A glutamate stands out among the greasy helical side chains at this site on the putative pre-16S rRNA nuclease of Porphyromonas gingivalis. The binder facing it is an antibody Fv. Every complex here is a model, and every binding outcome is a prediction drawn from those models, not a measurement.

The target: MGRILAIDYGRKRTGLAVTDPLKIIPGGLTTVPTHTLLDFLRDYVSREPVERFVLGLPRRMNYEESESMTYIRPFAVKLAQAFPSIPITYVDERFTSRMAQRTILEAGIGKMKRRDKALVDEVSAVIILQSYLDNPDR

The starting antibody, numbered sequentially along each chain: VH: EVQLLESGGGLVRPGGSLRLSCAASEFYIIVYFMVWVRQAPGKGLEWVSAISLLGTKTYYADSVKSRFTISRDNSKNTLYLQMNSLRAEDTAVYYCARYGRANPFYFDLWGRGTLVTVSS VL: QSVLTQPPSVSAAPGQKVAVSCSGSSSYMGGNYLSWYQQLPGTAPKLLIYDVSKRPSGIPDRFSGSKSGTSATLGITGLQTGDEADYYCGTFDISSVSIVFGGGTRLTVL

Modelled complex:
Amino acid sequence: MGRILAIDYGRKRTGLAVTDPLKIIPGGLTTVPTHTLLDFLRDYVSREPVERFVLGLPRRMNYEESESMTYIRPFAVKLAQAFPSIPITYVDERFTSRMAQRTILEAGIGKMKRRDKALVDEVSAVIILQSYLDNPDR
Amino acid sequence: EVQLLESGGGLVRPGGSLRLSCAASEFYIIVYFMVWVRQAPGKGLEWVSAISLLGTKTYYADSVKSRFTISRDNSKNTLYLQMNSLRAEDTAVYYCARYGRANPFYFDLWGRGTLVTVSS
Amino acid sequence: QSVLTQPPSVSAAPGQKVAVSCSGSSSYMGGNYLSWYQQLPGTAPKLLIYDVSKRPSGIPDRFSGSKSGTSATLGITGLQTGDEADYYCGTFDISSVSIVFGGGTRLTVL
């Protein structure tokens, strides 16, 4: 029994979201500089029960792998090595519900100030987490 | 000041409708699950309805299902409760509140409430 | 009737201490997601305690929470006349994805 932690991996900033320990309701956790991400995760997992990582995959723009995947793939390897007992599930951006929620997010942000964008990054991670929770085969 | 302010309460006849609003100040509701809680005069607190950050999930107490609709407009930083087919037992002070972030186990900020009276 | 049971009232003199109980079945009380709210006369509720025993910023340490088995307790020491209020416990109900409240306890400071 533990939280599900979703990662919206970015080159410079990474948004994080978690469920409660009962895996009922997703919520934003924080946004961190990506270079500090693994250290943050080691500290968080040491304090909170994490049952699963959920890693968002960027939308596929063509038949080739997106440029974002060149950064995400090495991270996924490092994540698995750092936490061999915590499984990683991938959430493909092509899921229709994820795309619809992204549109709602962008409409709801409006003209937020620059510093408030860290909270937006958290909500982006929540979308990934909600997409996982909505999948009946999870 | 970080606060929630409800409006739209009033007197309405049974079978009537009312729309409540809750405006948030000095924080963005988009990062919170939002909730309505009501309190009948002289009675305790009753959870009524909740809505996810983007409005894609909604939850209702059995006593209000199909009659009430929770919604949010994150660009206006406002939560709504559309109440239809009102009954005398819906008479209460209605509070807007927010859940804790990533923890739906408590409400960490409450509005001042708005009174809804349903009577002939 | 509420699935969480609280005494309807408690009282104590200024400077004394008091306990407010909250109990229910293990399905409601077995977890660590119990909260307490203070409602001063004519005002909205305010979070006092979350996760059984944690205090939000700004809540004095004379308010404390504990739980043993299926019974939880809000402790208030150094009672002040301004503590006269209604006190509610609340727990997360997984079956309804909601917060369930106790019936409330009226604290009178004599």
């Amino acid at each position: 029994m533990g939280r599900i932690l979703a990662i919206d991996y970015g080159r410079k900033r990474t948004g994080l979201a978690v469920t409660d320990p009962l895996k009922i309701i997703p919520g934003g956790l924080t946004t961190v500089p990506t270079h500090t991400l693994l250290d943050f995760l080691r500290d968080y997992v040491s304090r909170e029960p994490v049952e699963r990582f959920v890693l968002g995959l960027p939308r596929r723009m063509n038949y080739e792998e997106s440029e974002s995947m060149t950064y995400i793939r090495p991270f996924a390897v490092k994540l698995a090595q750092a936490f061999p007992s915590i499984p990683i599930t991938y959430v493909d951006e092509r899921f229709t519900s994820r795309m619809a929620q992204r549109t709602i997010l962008e409409a709801g942000i409006g003209k937020m100030k620059r510093r408030d964008k860290a909270l937006v990054d958290e909500v982006s991670a929540v979308i990934i987490l909600q997409s996982y929770l909505d999948n009946p085969d999870r | 000041e970080v606060q929630l302010l409800e409006s739209g309460g009033g007197l309405v006849r049974p079978g009537g409708s009312l729309r409540l609003s809750c405006a948030a100040s000095e924080f963005y509701i988009i990062v919170y699950f939002m909730v309505w809680v009501r309190q009948a005069p002289g009675k305790g607190l009753e959870w009524v309805s909740a809505i996810s950050l983007l409005g894609t999930k909604t939850y209702y107490a059995d006593s209000v299902k199909s009659r009430f609709t929770i919604s949010r407009d994150n660009s206006k930083n406002t939560l709504y409760l559309q109440m239809n087919s009102l009954r005398a037992e819906d008479t209460a002070v209605y509070y807007c509140a927010r859940y804790g972030r990533a923890n739906p186990f408590y409400f960490d900020l409450w509005g001042r409430g708005t009174l809804v009276t349903v009577s002939s | 009737q509420s699935v969480l049971t609280q005494p309807p009232s408690v009282s104590a003199a200024p400077g004394q201490k008091v306990a407010v109980s909250c109990s229910g079945s293990s399905s409601y009380m077995g977890g660590n997601y119990l909260s307490w709210y203070q409602q001063l006369p004519g005002t909205a509720p305010k979070l006092l305690i979350y996760d059984v025993s944690k205090r939000p910023s700004g809540i004095p340490d004379r308010f404390s929470g504990s739980k043993s088995g299926t019974s939880a307790t809000l402790g208030i020491t150094g009672l002040q006349t301004g503590d006269e209020a209604d006190y509610y416990c609340g727990t997360f109900d997984i079956s309804s994805v909601s917060i369930v409240f106790g019936g409330g306890t009226r604290l009178t400071v004599l």

That glutamate is target E122, and its helical neighbours include L119, V123, V126 and I127. Heavy CDR-H1 and CDR-H2 meet this surface, while CDR-H3 and the light chain cover the target's loop and strand from D20 to G27. The starting design is the first baseline, and each trial modifies the best design so far.

What happens with heavy Y28K and light Y33F?

Prediction: The modelled interaction is about the same. In CDR-H1, heavy Y28 touches target M112 and hydrogen-bonds to D116, whereas lysine rests against L119. Light F33 keeps the contact with target L22, suggesting that the tyrosine hydroxyl is dispensable there.

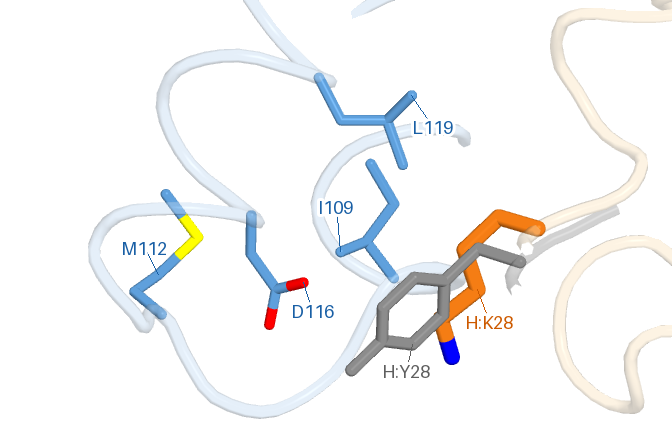
Heavy Y28K near target M112, D116 and L119, with the old side chain gray, the new one orange and the target blue. Only one of the repeated predictions is pictured each time, with dashes for its possible hydrogen bonds; the text goes by what most predictions agree on, which may be fewer bonds.

How does heavy L53F/L54R/N103D fare?

Prediction: The modelled interaction gets weaker. In CDR-H2, phenylalanine keeps target V126 but loses V123. Heavy L54 lies against target Q101, I104, L105 and I127, while arginine only grazes M99 and I127. Heavy D103 turns a hydrogen bond with target R3 into a salt bridge, which apparently cannot offset the lost packing.

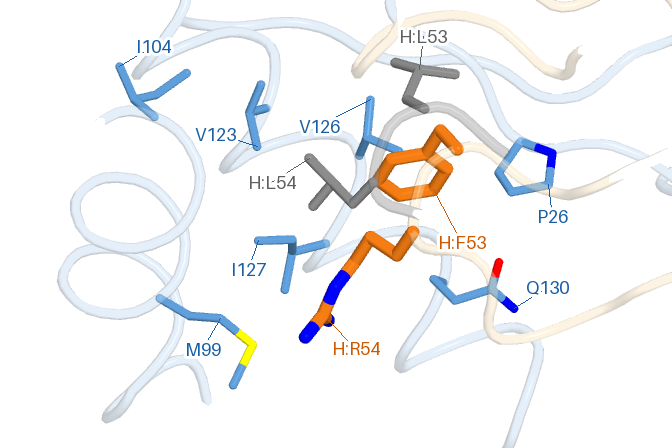
Heavy L53F/L54R beside target I104, V123, V126 and I127.

What about heavy F33Q/L54V/P104T?

Prediction: This weakens the modelled interaction. Heavy Q33 keeps target I25 but loses P26, the shorter V54 reaches only I127, and T104 gives up proline's contacts with D20 and I25. CDR-H3 gains backbone hydrogen bonds, but the loss of nonpolar contact probably matters more.

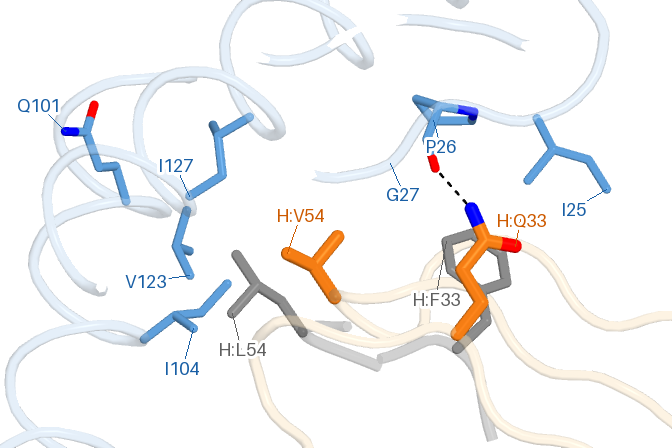
Heavy F33Q/L54V with target I25, P26, I104 and I127.

What does heavy R101K/P104S do?

Prediction: Little changes in the modelled interaction. In CDR-H3, lysine preserves arginine's salt bridge with target E122. Serine loses proline's contacts with target D20 and I25, so those seem expendable in this setting.

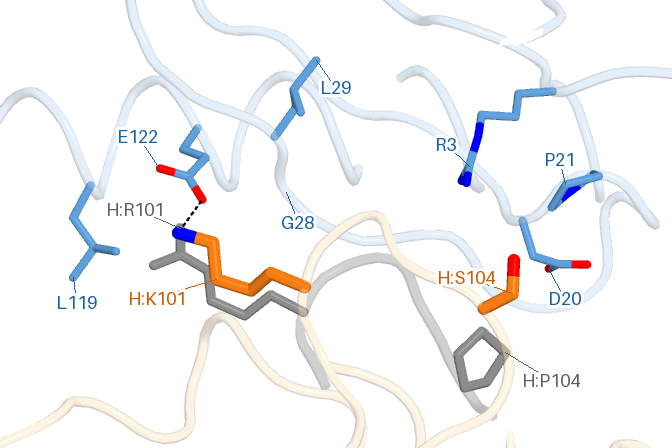
Heavy R101K/P104S near target D20, P21 and E122.

Where does heavy I30Y/L53D/F105Y lead?

Prediction: The modelled interaction becomes much weaker. Heavy position 30 trades target G108 for L105 and V123, and Y105 adds a hydrogen bond to target D20. Heavy D53, however, loses leucine's close fit against target V123 and V126. A carboxylate facing these valines is a plausible cost, since they cannot replace the water it would shed.

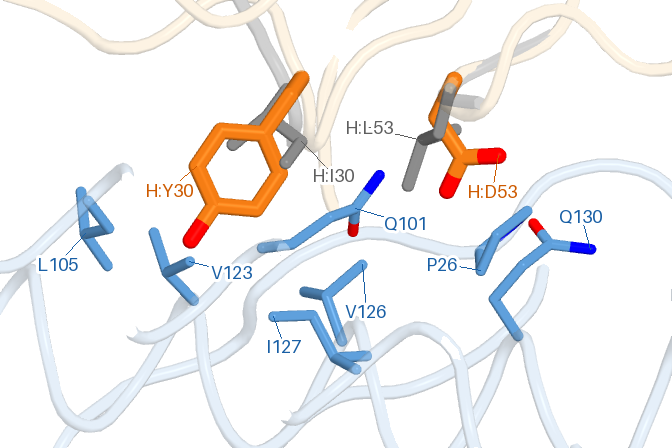
Heavy I30Y/L53D near target L105, V123 and V126, with the old binder laid onto the new pose.

And heavy F33M/R101W?

Prediction: A large drop in the modelled interaction follows. Tryptophan lies against target G28 but cannot form the salt bridge to E122, and methionine keeps I25 while losing P26. The binder shifts, pulling heavy Y28 off target D116 and heavy V31 off L119. The charge pair may help hold the pose.

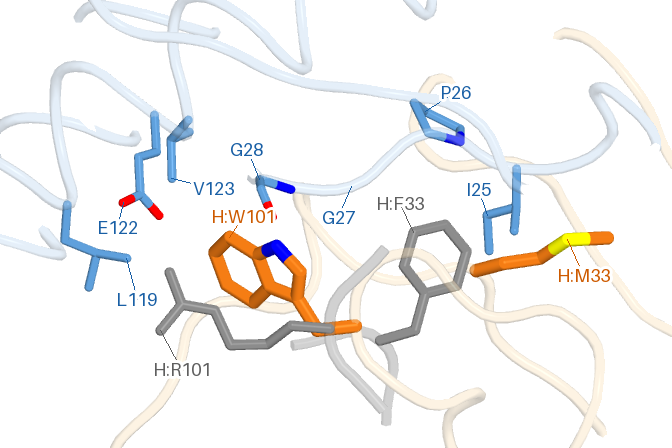
Heavy F33M/R101W with target I25, P26, G28 and E122.

What comes of heavy L53Y/R101Y?

Prediction: The modelled interaction is far weaker. No reliable pose emerges, so the new contacts are unknown. The substitutions remove both the leucine against target V123 and V126 and the positive charge facing E122, and either could contribute.

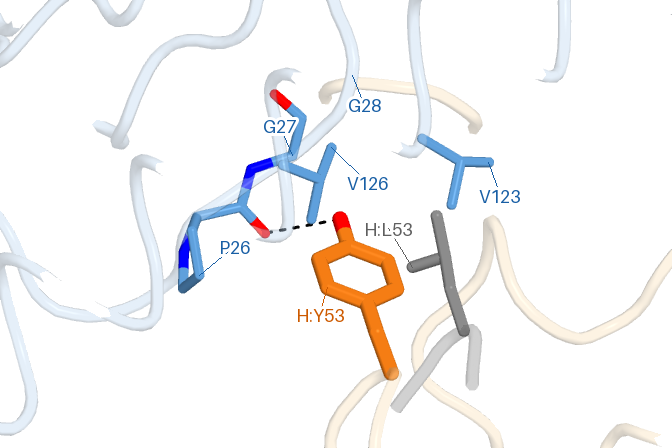
Heavy L53Y beside target P26, V123 and V126.

How about heavy R101Y/F105Q?

Prediction: The modelled interaction weakens sharply, again without a trustworthy pose. Heavy position 105 loses the ring that covers target D20 and P21. The change shared with the previous trial is R101Y, which casts suspicion on leaving target E122 unpaired without proving the point.

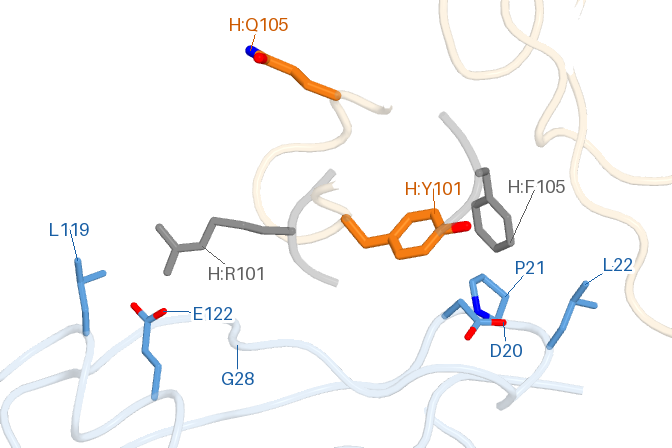
Heavy R101Y/F105Q near target D20, P21 and E122, with the variant laid onto the earlier design's pose.

What is the effect of heavy I30D/L53W?

Prediction: The result is a much weaker modelled interaction. The placement is too uncertain to read contacts from. Aspartate puts a charge where isoleucine meets target G108, and tryptophan may be too bulky for leucine's place beside V123 and V126.

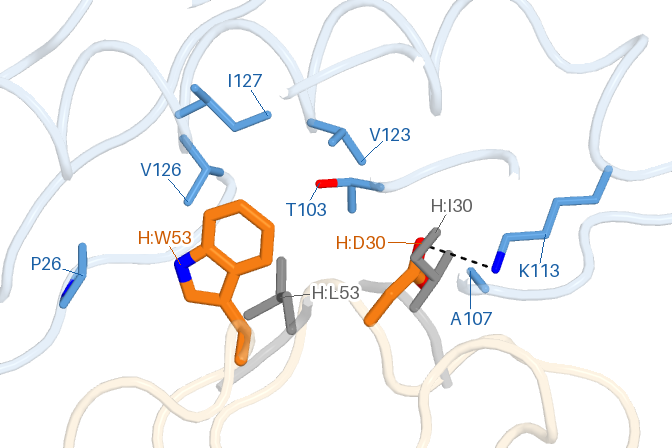
Heavy I30D/L53W near target A107, V123 and V126.

What happens with heavy V31L/R101K?

Prediction: The modelled interaction gets stronger, and this design becomes the baseline. In CDR-H1, the longer leucine keeps valine's contact with target L119. Lysine retains the E122 salt bridge and also touches target G28. A closer fit is plausible, although heavy L54 loses target I104, and neither substitution is tested alone.

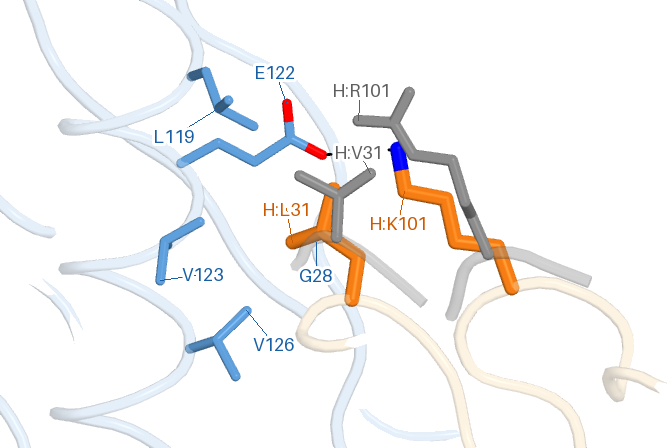
Heavy V31L/R101K with target G28, L119 and E122.

How does heavy Y28P/L54Q do on this baseline?

Prediction: The modelled interaction weakens. Heavy Y28 now touches target K113 and L119, and proline exchanges K113 for I109. Heavy L54 has no stable contact here, and glutamine merely brushes target I127 and Q130. Heavy L31 loses target L119 and light Y33 loses L22, but the contacts offer no clear cause.

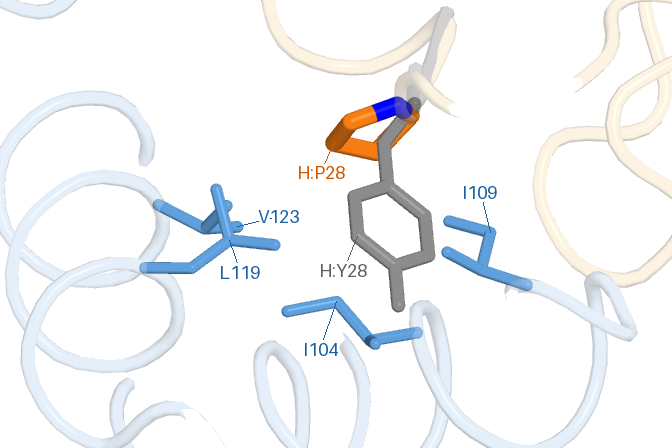
Heavy Y28P near target I109 and L119, with the old binder laid onto the new pose.

What about heavy S52N/A102G with light Y33W?

Prediction: The modelled interaction holds roughly steady, so the baseline stays. Heavy S52 has no lasting contact, whereas asparagine reaches target Q130 and hydrogen-bonds to D134. Glycine loosens alanine's contact with target G27, and light W33 still meets L22. Gains and losses may cancel.

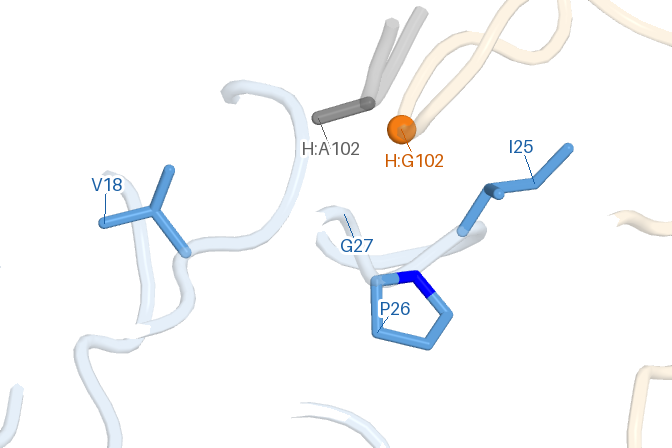
Heavy A102G beside target I25, P26 and G27.

Where does heavy Y28L/S52N/L53P lead?

Prediction: A stronger modelled interaction makes this the new baseline. Heavy L28 exchanges target K113 for the nonpolar I109 while keeping L119. Heavy N52 hydrogen-bonds to target Q130, and the compact P53 adds P26 to the V126 contact. Elsewhere, heavy L31 leaves target L119 but forms a backbone hydrogen bond with G28, and heavy T56 bonds to D134. Both loops appear better seated, with no single substitution shown to be responsible.

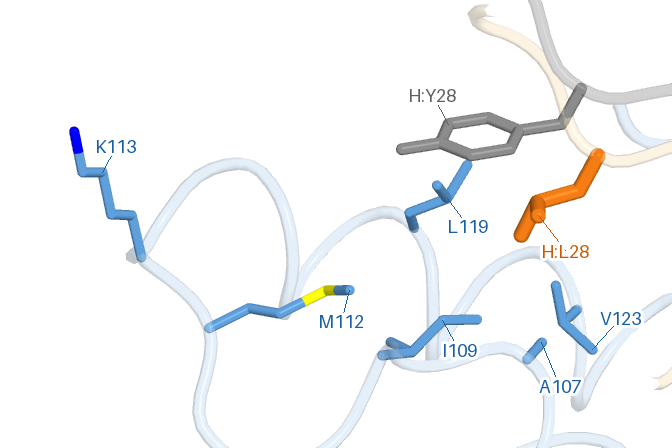
Heavy Y28L with target I109, K113 and L119.

What does heavy L28R/I30V/L54I do?

Prediction: The modelled interaction gets weaker. Arginine gives up target I109 for a hydrogen bond to the A107 backbone. Heavy I30 now lies against target V123 and I127, and valine trades I127 for A107. Heavy I54 keeps target I127 and Q130 and adds T103. New polar contacts apparently fail to compensate, as heavy P53 also leaves target P26 and T56 loses its bond to D134.

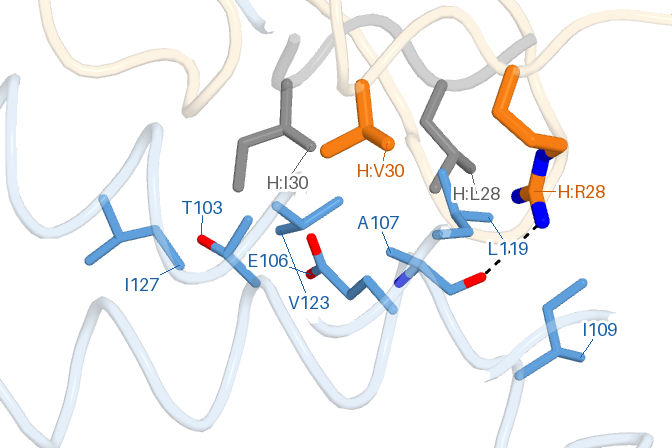
Heavy L28R/I30V near target A107, I109, V123 and I127.

And heavy F33Y/K101P?

Prediction: This pair weakens the modelled interaction. Tyrosine preserves the contacts with target I25 and P26, but proline loses the E122 salt bridge and only skims G28. The missing charge is the likelier cause, though heavy N52 also loses its hydrogen bond to target Q130.

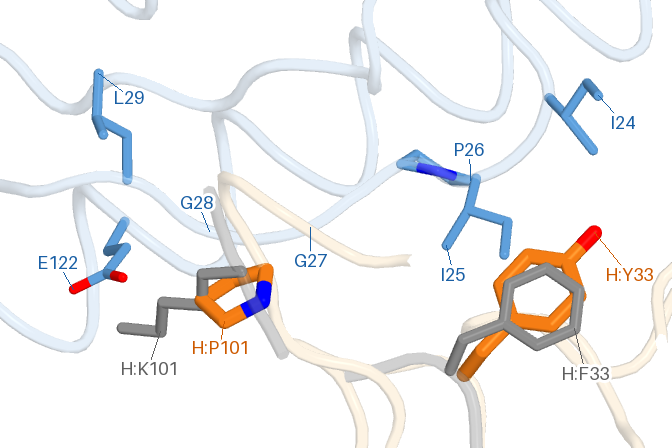
Heavy F33Y/K101P with target I25, P26, G28 and E122.

What comes of heavy I30V/K57R?

Prediction: The modelled interaction comes out weaker. Arginine forms a salt bridge with target D134, which heavy K57 only grazes. Valine keeps target V123 and gains L105 but again loses I127, hinting that isoleucine's extra carbon is useful.

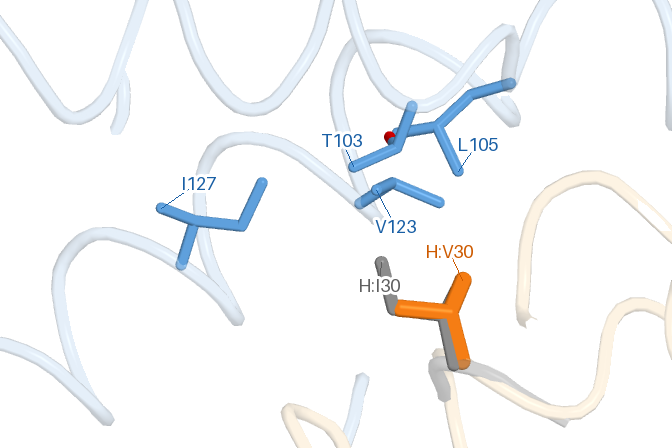
Heavy I30V beside target L105, V123 and I127.

The best design overall carries heavy Y28L/V31L/S52N/L53P/R101K and the original light chain. Its interface is confidently modelled, and its predicted interaction is much stronger than the starting design's.

Its sequence: VH: EVQLLESGGGLVRPGGSLRLSCAASEFLIILYFMVWVRQAPGKGLEWVSAINPLGTKTYYADSVKSRFTISRDNSKNTLYLQMNSLRAEDTAVYYCARYGKANPFYFDLWGRGTLVTVSS VL: QSVLTQPPSVSAAPGQKVAVSCSGSSSYMGGNYLSWYQQLPGTAPKLLIYDVSKRPSGIPDRFSGSKSGTSATLGITGLQTGDEADYYCGTFDISSVSIVFGGGTRLTVL

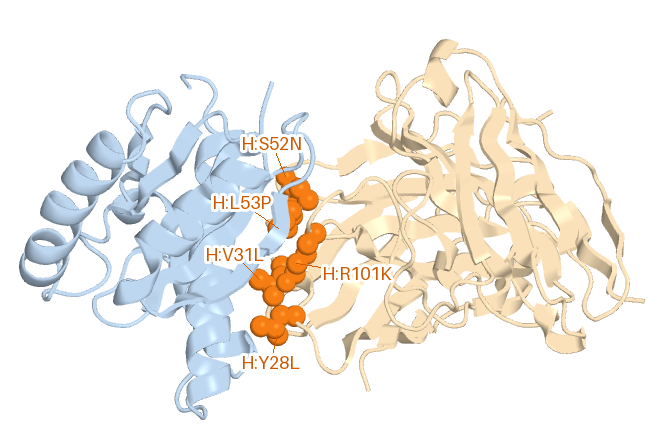
The whole final complex, with the target pale blue, the binder pale orange and the side chains that differ from the start as orange spheres.

Because the substitutions come in groups, the lessons for this target are inferences. The predictions favor a positive side chain at heavy 101 facing target E122, with lysine in the best design. Along the target's helical surface they favor aliphatic residues: heavy L28 against I109 and L119, I30 against V123 and I127, L31 against E122 and V123, and L54 against I127. A compact nonpolar residue at heavy 53 suits target P26 and V126, while heavy N52 and T56 supply hydrogen bonds to the polar Q130 and D134.

On the neighbouring loop and strands, the favored design keeps heavy F33 over target I25 and P26, heavy N103 bonded to R3, and heavy F105 against D20 and L22. Light F92, I94 and V97 gather around target I24. The predictions argue against removing the charge at heavy 101, placing an aromatic or acidic residue at heavy 53, shortening heavy I30, or giving up nonpolar packing for an extra salt bridge.